Researcher: The target is a TusA family sulfurtransferase from Bacillota, possibly one domain of it: MIKINCFGDICPVPILKINKELPKLRSGETLEVVCDHGCVVESIRDKYQHCDVTIEEVMNGVWEIHIIKN

The starting nanobody, numbered sequentially like the target, is: QVQLVESGGGLVQAGDSLRLSCAASGRTASDADVAWFRQAPGKEREFVAAIDWKGRIRYYADSVRGRFTISKDNAKNTVNLRMNSLKSEDTAIYYCAAVVGAHWSLLKQEPIYDYWGQGTQVTVSS

Here is the predicted structure of the unmutated complex.
């Protein structure tokens, strides 16, 4: 599992971080992203529609996102 | 048009687990976001958990986070609420509710929900 801290980051920065780290994962591994801007959640939903993605609001305005490498 | 039927309520003891199910049917049921709300006697109805129509985005009330798990079986259009480590404070009528076409950020907001089940009673005794 690789973890990415995206607190304070707005688009496109979180997408760039994801694209840098995602190739490093083995198939079935999880990339965890933590962010505090709704634009990031929207961008991840749009850019990774074909991935296995789960999203949870873990506290008000804070999102935990898991992207599973195919 | 979405019709909702809750099931799985009952009487349990504190510390027990219980699984509620919300079966959705109707022309737009597969597109519905679903939430659970609960109402204890003498209290206002409160948000419990929600899941979007794809089963990808989840919300929990702080009082249930870590104890309750919401999930969706897209093939059956069924949303489940697994309730672990039940407390007497969890005693309430549990309602499932649904909406089609809402923005994902609004799923904790009770007024957006157009379709409601009749509710199922959960009673947790000491």
């Amino acid at each position: 599992m690789i973890k990415i801290n995206c607190f304070g980051d707005i688009c496109p920065v979180p997408i760039l971080k994801i694209n840098k780290e995602l190739p490093k994962l083995r198939s079935g591994e999880t990339l965890e992203v933590v962010c505090d801007h709704g634009c990031v959640v929207e961008s991840i939903r749009d850019k990774y529609q074909h991935c296995d993605v789960t999203i949870e609001e873990v506290m008000n305005g804070v999102w935990e996102i898991h992207i599973i490498k195919n | 048009q979405v019709q909702l039927v809750e099931s799985g309520g009952g009487l349990v003891q504190a510390g027990d687990s219980l699984r509620l199910s919300c079966a959705a049917s109707g022309r737009t049921a597969s597109d519905a976001d679903v939430a659970w709300f609960r109402q204890a006697p003498g209290k206002e109805r409160e948000f419990v958990a929600a899941i979007d129509w794809k089963g990808r985005i989840r919300y929990y009330a702080d009082s249930v986070r870590g104890r309750f798990t919401i999930s969706k079986d897209n093939a059956k259009n069924t949303v489940n609420l697994r309730m672990n480590s039940l407390k007497s404070e969890d005693t309430a009528i549990y309602y499932c509710a649904a909406v089609v076409g809402a923005h994902w950020s609004l799923l904790k907001q009770e007024p957006i929900y157009d379709y409601w089940g009749q509710g199922t009673q959960v009673t947790v005794s000491s």

Modeller: All the structures and binding effects here come from computation, not measurement.

Researcher: The first mutant changes the nanobody's His103 to Asp, in CDR3. What happens?

Modeller: His103 only grazes the target's Glu42. Computed binding goes down with the edit, and no reliable pose emerges. Placing a carboxylate near that glutamate may cause repulsion.

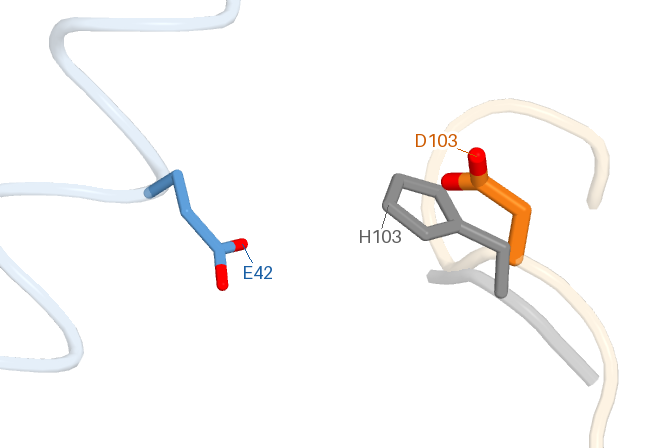
His103 to Asp near target Glu42, with the old side chain gray, the new one orange and target residues blue. Only one of the repeated predictions is pictured each time, with dashes for its possible hydrogen bonds; the text follows the consensus of the predictions, so the two can differ.

Researcher: What about His103 to Tyr, at that same light contact with target Glu42?

Modeller: This is predicted to be very harmful, again leaving the pose uncertain. Tyrosine is neutral, so charge cannot explain both results. Histidine may fit its surroundings in a way the contacts don't reveal.

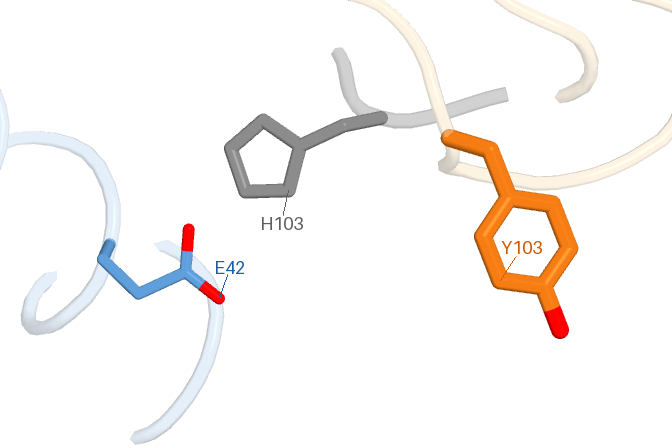
His103 to Tyr, overlaid on the starting pose beside target Glu42.

Researcher: And Trp104 to Asp, next door?

Modeller: Trp104 rests against the target's Val41, Arg45 and Trp63 and hydrogen-bonds to its Glu42. The mutant is far inferior by the score and has no dependable pose. Aspartate probably suits neither the nonpolar surface nor the nearby acid.

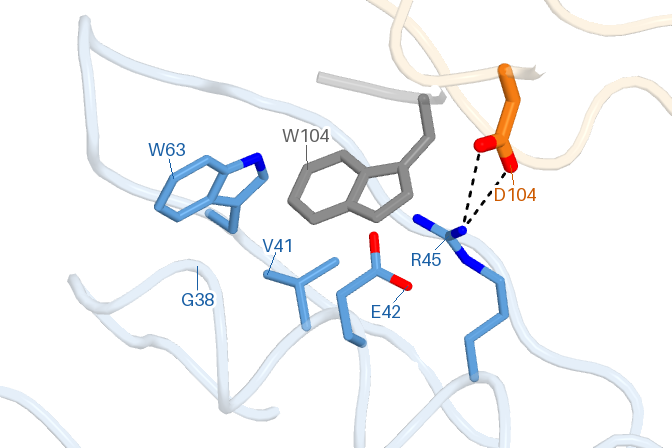
Trp104 to Asp, with target Gly38, Val41, Glu42, Arg45 and Trp63.

Researcher: In CDR2, what does Arg56 to Asp do?

Modeller: Arg56 hydrogen-bonds to the backbone of target Gln49 and Cys51, while its own backbone pairs with target Ile55. The edit is expected to hurt badly, and the complex cannot be placed with confidence. A short acid may be unable to replace what the long side chain supplies. The starting design remains the current lead.

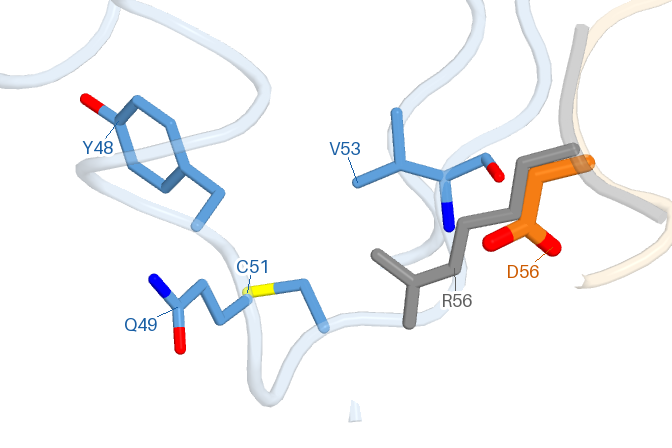
Arg56 to Asp, overlaid on the starting pose near target Gln49, Cys51 and Val53.

Researcher: Suppose we combine Arg56 to Met with Ser105 to Glu.

Modeller: Arg56 has those same hydrogen bonds, and Ser105 in CDR3 has no lasting contact. Computed binding goes up, making this the current lead. Met56 keeps the backbone pairing and lies against target Arg45 and Val53, while the nanobody's Asp52 gains a salt bridge to that arginine. Glu105 makes no persistent contact. Removing a positive charge near target Arg45 could help, but the two edits share the credit.

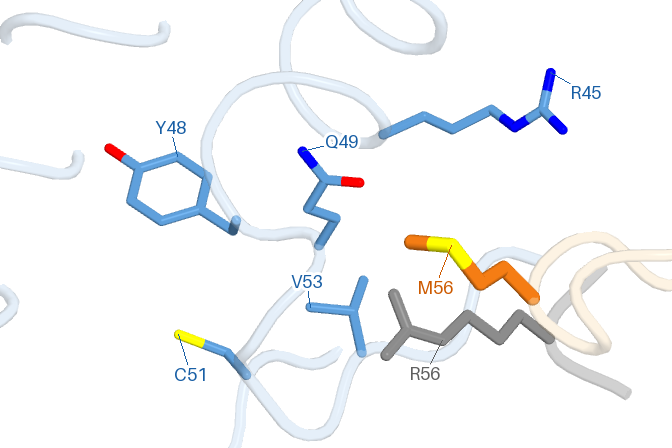
Arg56 to Met, with target Arg45, Gln49, Cys51 and Val53.

Researcher: On that lead, how does Arg58 to Tyr fare?

Modeller: Arg58 in CDR2 engages the target only through backbone hydrogen bonds to Ile55 and Glu57. The mutant is superior by the score and becomes the current lead. Tyr58 retains those bonds and adds packing against target Thr54 and Glu56. Its flat ring plausibly covers the strand better than a flexible chain does.

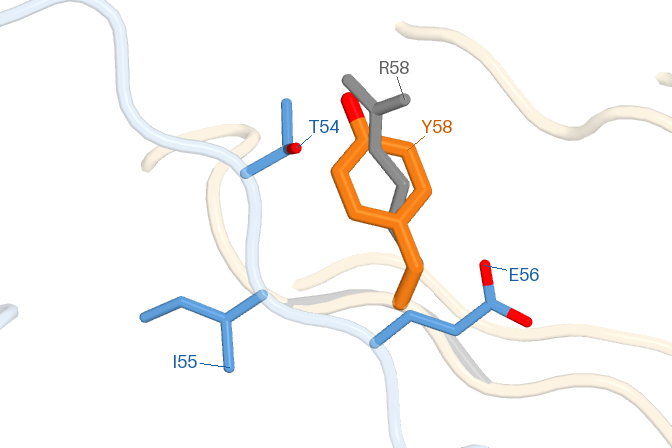
Arg58 to Tyr, with target Thr54, Ile55 and Glu56.

Researcher: What about Trp104 to Val?

Modeller: In the current lead, Trp104 touches target Gly38, Val41, Arg45 and Trp63 and hydrogen-bonds to Glu42. The edit is predicted to be helpful and is carried forward. Val104 nestles against the target helix at Gly38, Val41 and Glu42, with a backbone hydrogen bond to the last. The nanobody's Lys54 now meets target Arg45 and Gln49, and Met56 also reaches Gln49, though Tyr58 leaves target Thr54. Given the aspartate result, this site seems to favor nonpolar character without needing bulk.

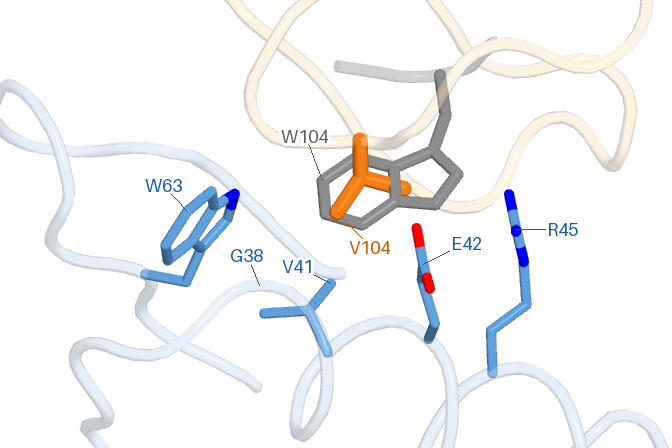
Trp104 to Val, with target Gly38, Val41, Glu42, Arg45 and Trp63.

Researcher: How about Tyr59 to Val together with Lys108 to Val?

Modeller: Tyr59 in CDR2 leans on target Glu57. Lys108 in CDR3 forms a salt bridge with that glutamate and a hydrogen bond with target Asn60. Computed binding goes down sharply. Val59 still touches the glutamate, but Val108 has no stable partner, and the nanobody's Tyr60 loses target Glu56. The missing salt bridge is a reasonable suspect, although either edit could be responsible.

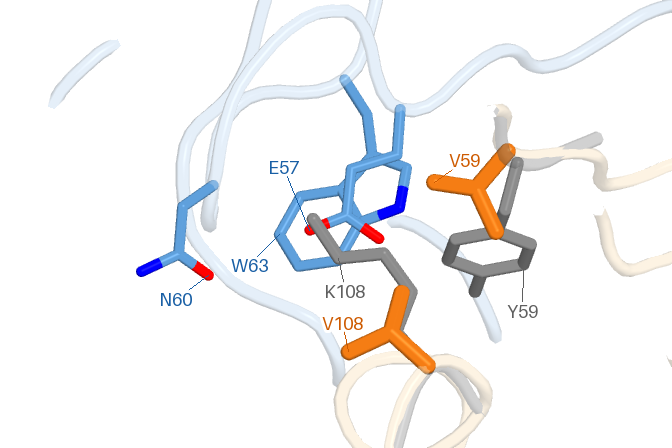
Tyr59 to Val and Lys108 to Val, with target Glu57, Asn60 and Trp63.

Researcher: What does Met56 to Ile do?

Modeller: Met56 contacts target Arg45, Gln49 and Val53, and pairs with the backbone of Ile55. This is expected to help, and the mutant takes over as the current lead. Ile56 keeps all of those except Gln49. The nanobody's Trp53 settles onto target Arg45, while Lys54 gives up its hydrogen bond to target Gln49. Isoleucine's branched side chain favors an extended backbone, which may steady the strand pairing.

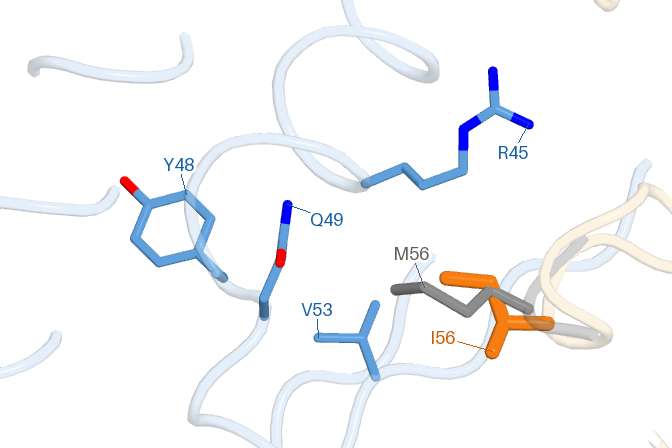
Met56 to Ile, with target Arg45, Tyr48, Gln49 and Val53.

Researcher: And Tyr58 to Thr with Tyr59 to Trp?

Modeller: Tyr58 lies on target Glu56 besides making its backbone bonds, and Tyr59 lies on target Glu57. The pair is inferior by the score. Thr58 adds a hydrogen bond to the backbone of target Ile55 but no longer covers Glu56, while Trp59 keeps the old contact. Trp53 also leaves target Arg45. Lost packing may outweigh the new bond, though the edits can't be judged separately.

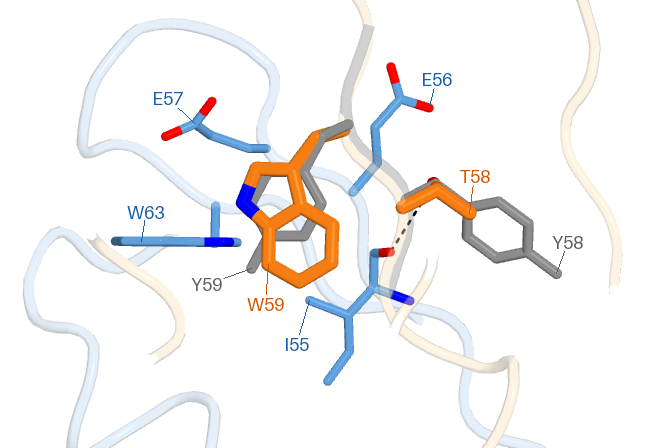
Tyr58 to Thr and Tyr59 to Trp, with target Ile55, Glu56, Glu57 and Trp63.

Researcher: How does Ile56 to Phe compare with the lead?

Modeller: Ile56 sits against target Arg45 and Val53, with its backbone bonded to Ile55. Computed binding goes down a long way. Phe56 trades target Val53 for Gln49, and the nanobody's Trp53 comes off target Arg45. The ring is probably too bulky or rigid for a spot that accepts methionine and isoleucine.

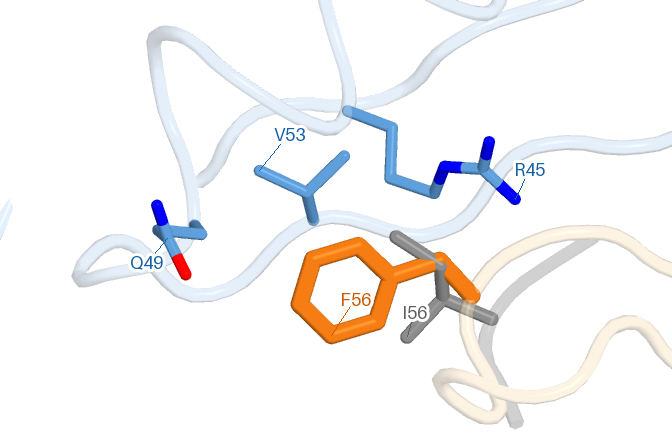
Ile56 to Phe, with target Arg45, Gln49 and Val53.

Researcher: What of Ile56 to Trp plus Ile57 to Gln?

Modeller: Ile56 has the contacts just described, and Ile57 packs among target Val41, Arg45 and Ile55. Together the edits are predicted to be strongly harmful, and no trustworthy pose results. Crowding at 56 would agree with the phenylalanine result, but a polar amide at 57 could also disrupt the nonpolar packing.

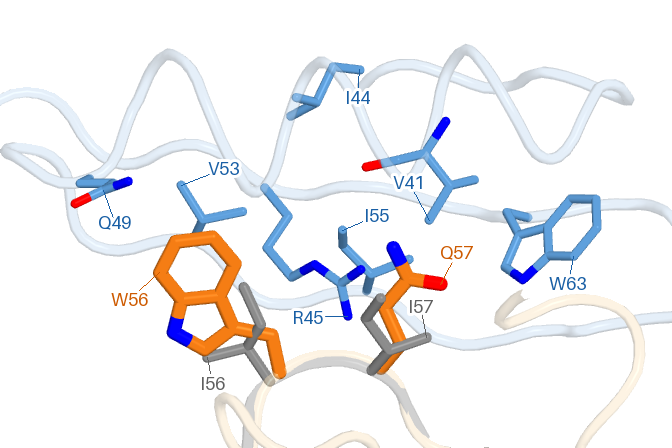
Ile56 to Trp and Ile57 to Gln, overlaid on the lead's pose near target Val41, Arg45, Val53 and Ile55.

Researcher: In CDR3, what about Glu105 to Thr?

Modeller: In the current lead, Glu105 touches target Trp63 and sits near the like charge of target Glu42. The edit is expected to hurt. Thr105 removes that charge pairing and contacts target Gly38 and Trp63, but Val104 loses target Gly38, Trp53 loses target Arg45, and Lys108 stops packing on target Glu57. Those shifts may cost more than relieving the repulsion gains.

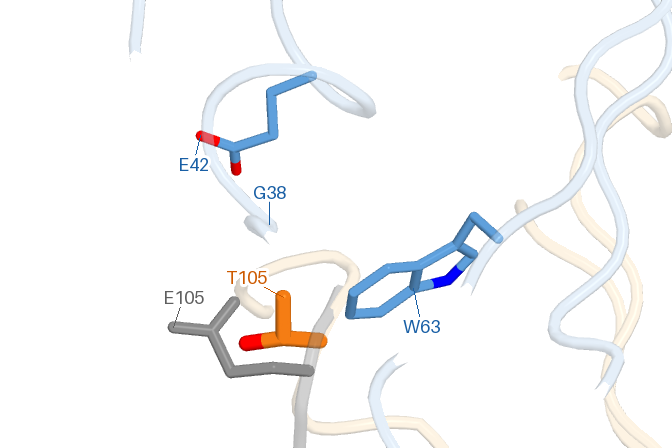
Glu105 to Thr, with target Gly38, Glu42 and Trp63.

Researcher: Take Ile56 to Ser with Tyr58 to Ile.

Modeller: The side chain of Ile56 meets target Arg45 and Val53, and that of Tyr58 meets target Glu56. By the score, this mutant is much inferior. Both new residues keep their backbone bonds but lose their packing, and Val104 loses target Gly38 and Val41. Strand pairing alone appears insufficient, though the blame can't be divided.

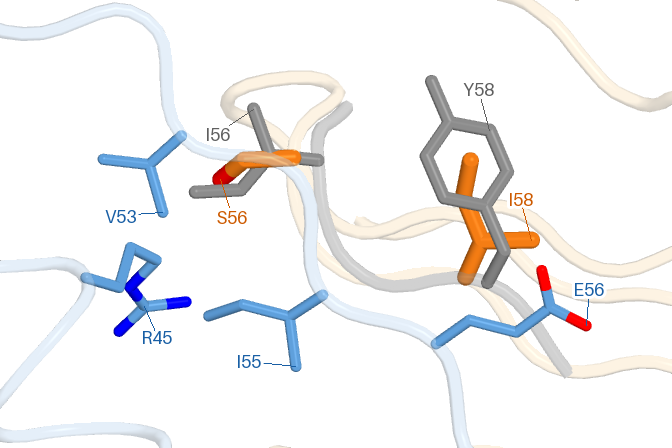
Ile56 to Ser and Tyr58 to Ile, with target Arg45, Val53, Ile55 and Glu56.

Researcher: And Tyr58 to Met by itself?

Modeller: Tyr58 pairs with the target strand and covers its Glu56. Computed binding goes down steeply. Met58 preserves only the backbone bonds, while Trp53 and Glu105 lose target Arg45 and Trp63, respectively. As with arginine here, a flexible chain seems a poor substitute for the ring.

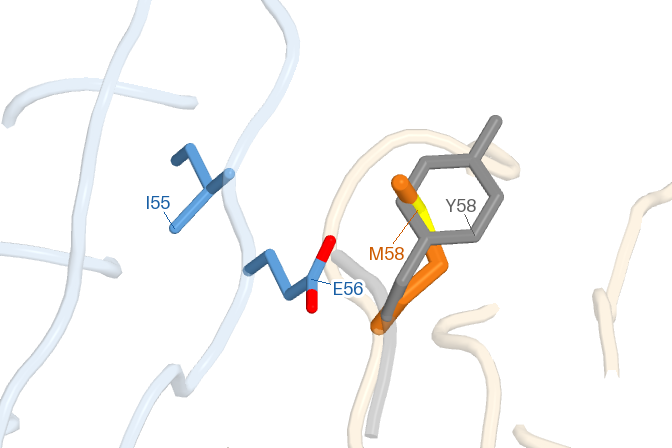
Tyr58 to Met, with target Ile55 and Glu56.

Researcher: What happens with Asp52 to Glu, in CDR2?

Modeller: Asp52 forms a salt bridge with target Arg45. The edit is predicted to be very harmful. Glu52 keeps the bridge, and Lys54 even gains one with target Asp46, but both Trp53 and Ile57 lose their packing on target Arg45. The extra methylene may push that arginine out of place.

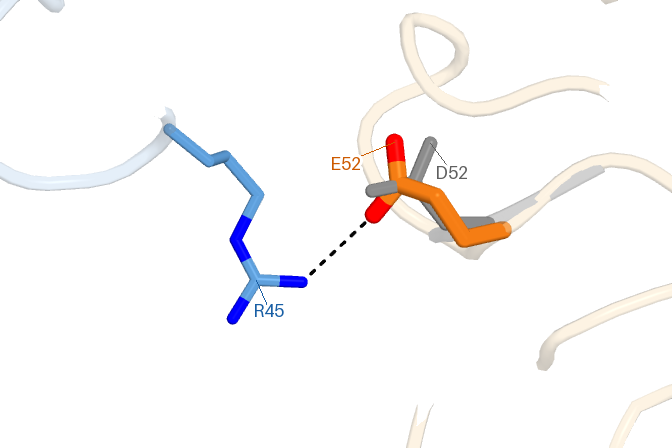
Asp52 to Glu, with target Arg45.

Researcher: How about Tyr59 to Phe?

Modeller: Tyr59 rests on target Glu57. Removing its hydroxyl is expected to hurt considerably. Phe59 still touches the glutamate, and the only contact lost is between Glu105 and target Trp63. The contacts don't explain so large an effect.

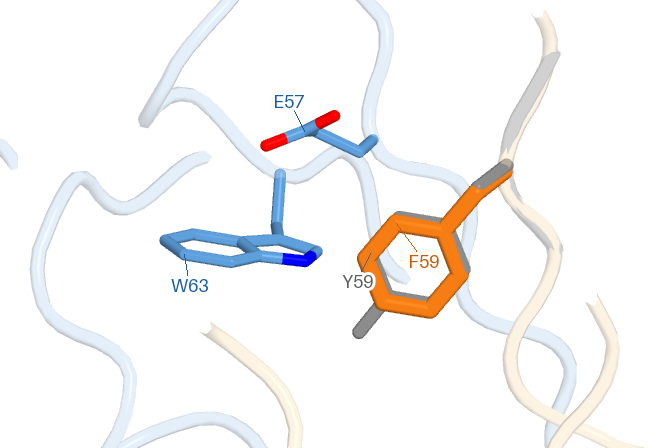
Tyr59 to Phe, with target Glu57 and Trp63.

Researcher: And Asp52 to Tyr?

Modeller: This replaces the acid that pairs with target Arg45. The mutant is far inferior by the score, with no credible pose. Tyrosine adds bulk and cannot form the salt bridge. Taken with the glutamate result, that suggests both length and charge matter.

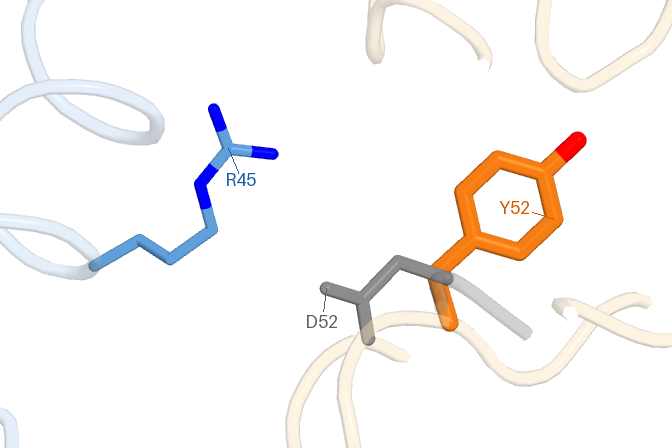
Asp52 to Tyr, overlaid on the lead's pose beside target Arg45.

Researcher: Which design comes out best overall?

Modeller: The one reached with Met56 to Ile. Relative to the start, it carries Arg56 to Ile, Arg58 to Tyr, Trp104 to Val and Ser105 to Glu. It is far superior by the score, with a confidently predicted interface: QVQLVESGGGLVQAGDSLRLSCAASGRTASDADVAWFRQAPGKEREFVAAIDWKGIIYYYADSVRGRFTISKDNAKNTVNLRMNSLKSEDTAIYYCAAVVGAHVELLKQEPIYDYWGQGTQVTVSS

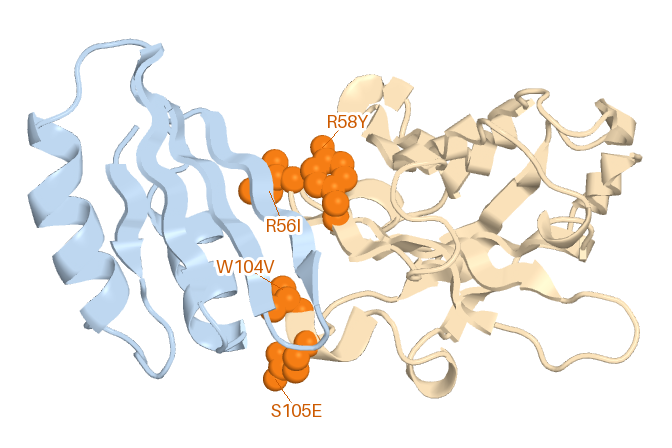
The final complex, with the target pale blue, the nanobody pale orange and side chains differing from the start as orange spheres.

Researcher: So what does this target want from a binder?

Modeller: The predictions favor a CDR2 that pairs with the target backbone at Ile55 and Glu57 and adds well-fitted side chains. That means a medium-sized aliphatic residue at nanobody position 56, preferably isoleucine, and tyrosines at 58 and 59. Target Arg45 is a hub, paired with the nanobody's short Asp52 and surrounded by its Trp53, Lys54, Ile56 and Ile57.

In CDR3, they favor a compact nonpolar residue at 104 against the target helix, histidine at 103, and glutamate over threonine at 105. The favored design also keeps salt bridges from Lys108 to target Glu57 and from framework Arg65 to target Glu56, although neither is tested alone.

The predictions argue against aspartate at nanobody positions 56, 103 and 104, aromatic bulk at 52 and 56, tyrosine at 103, and flexible chains at 58. Even conservative swaps at 52 and 59 are predicted to be costly, so keeping a charge or a ring does not guarantee the same fit.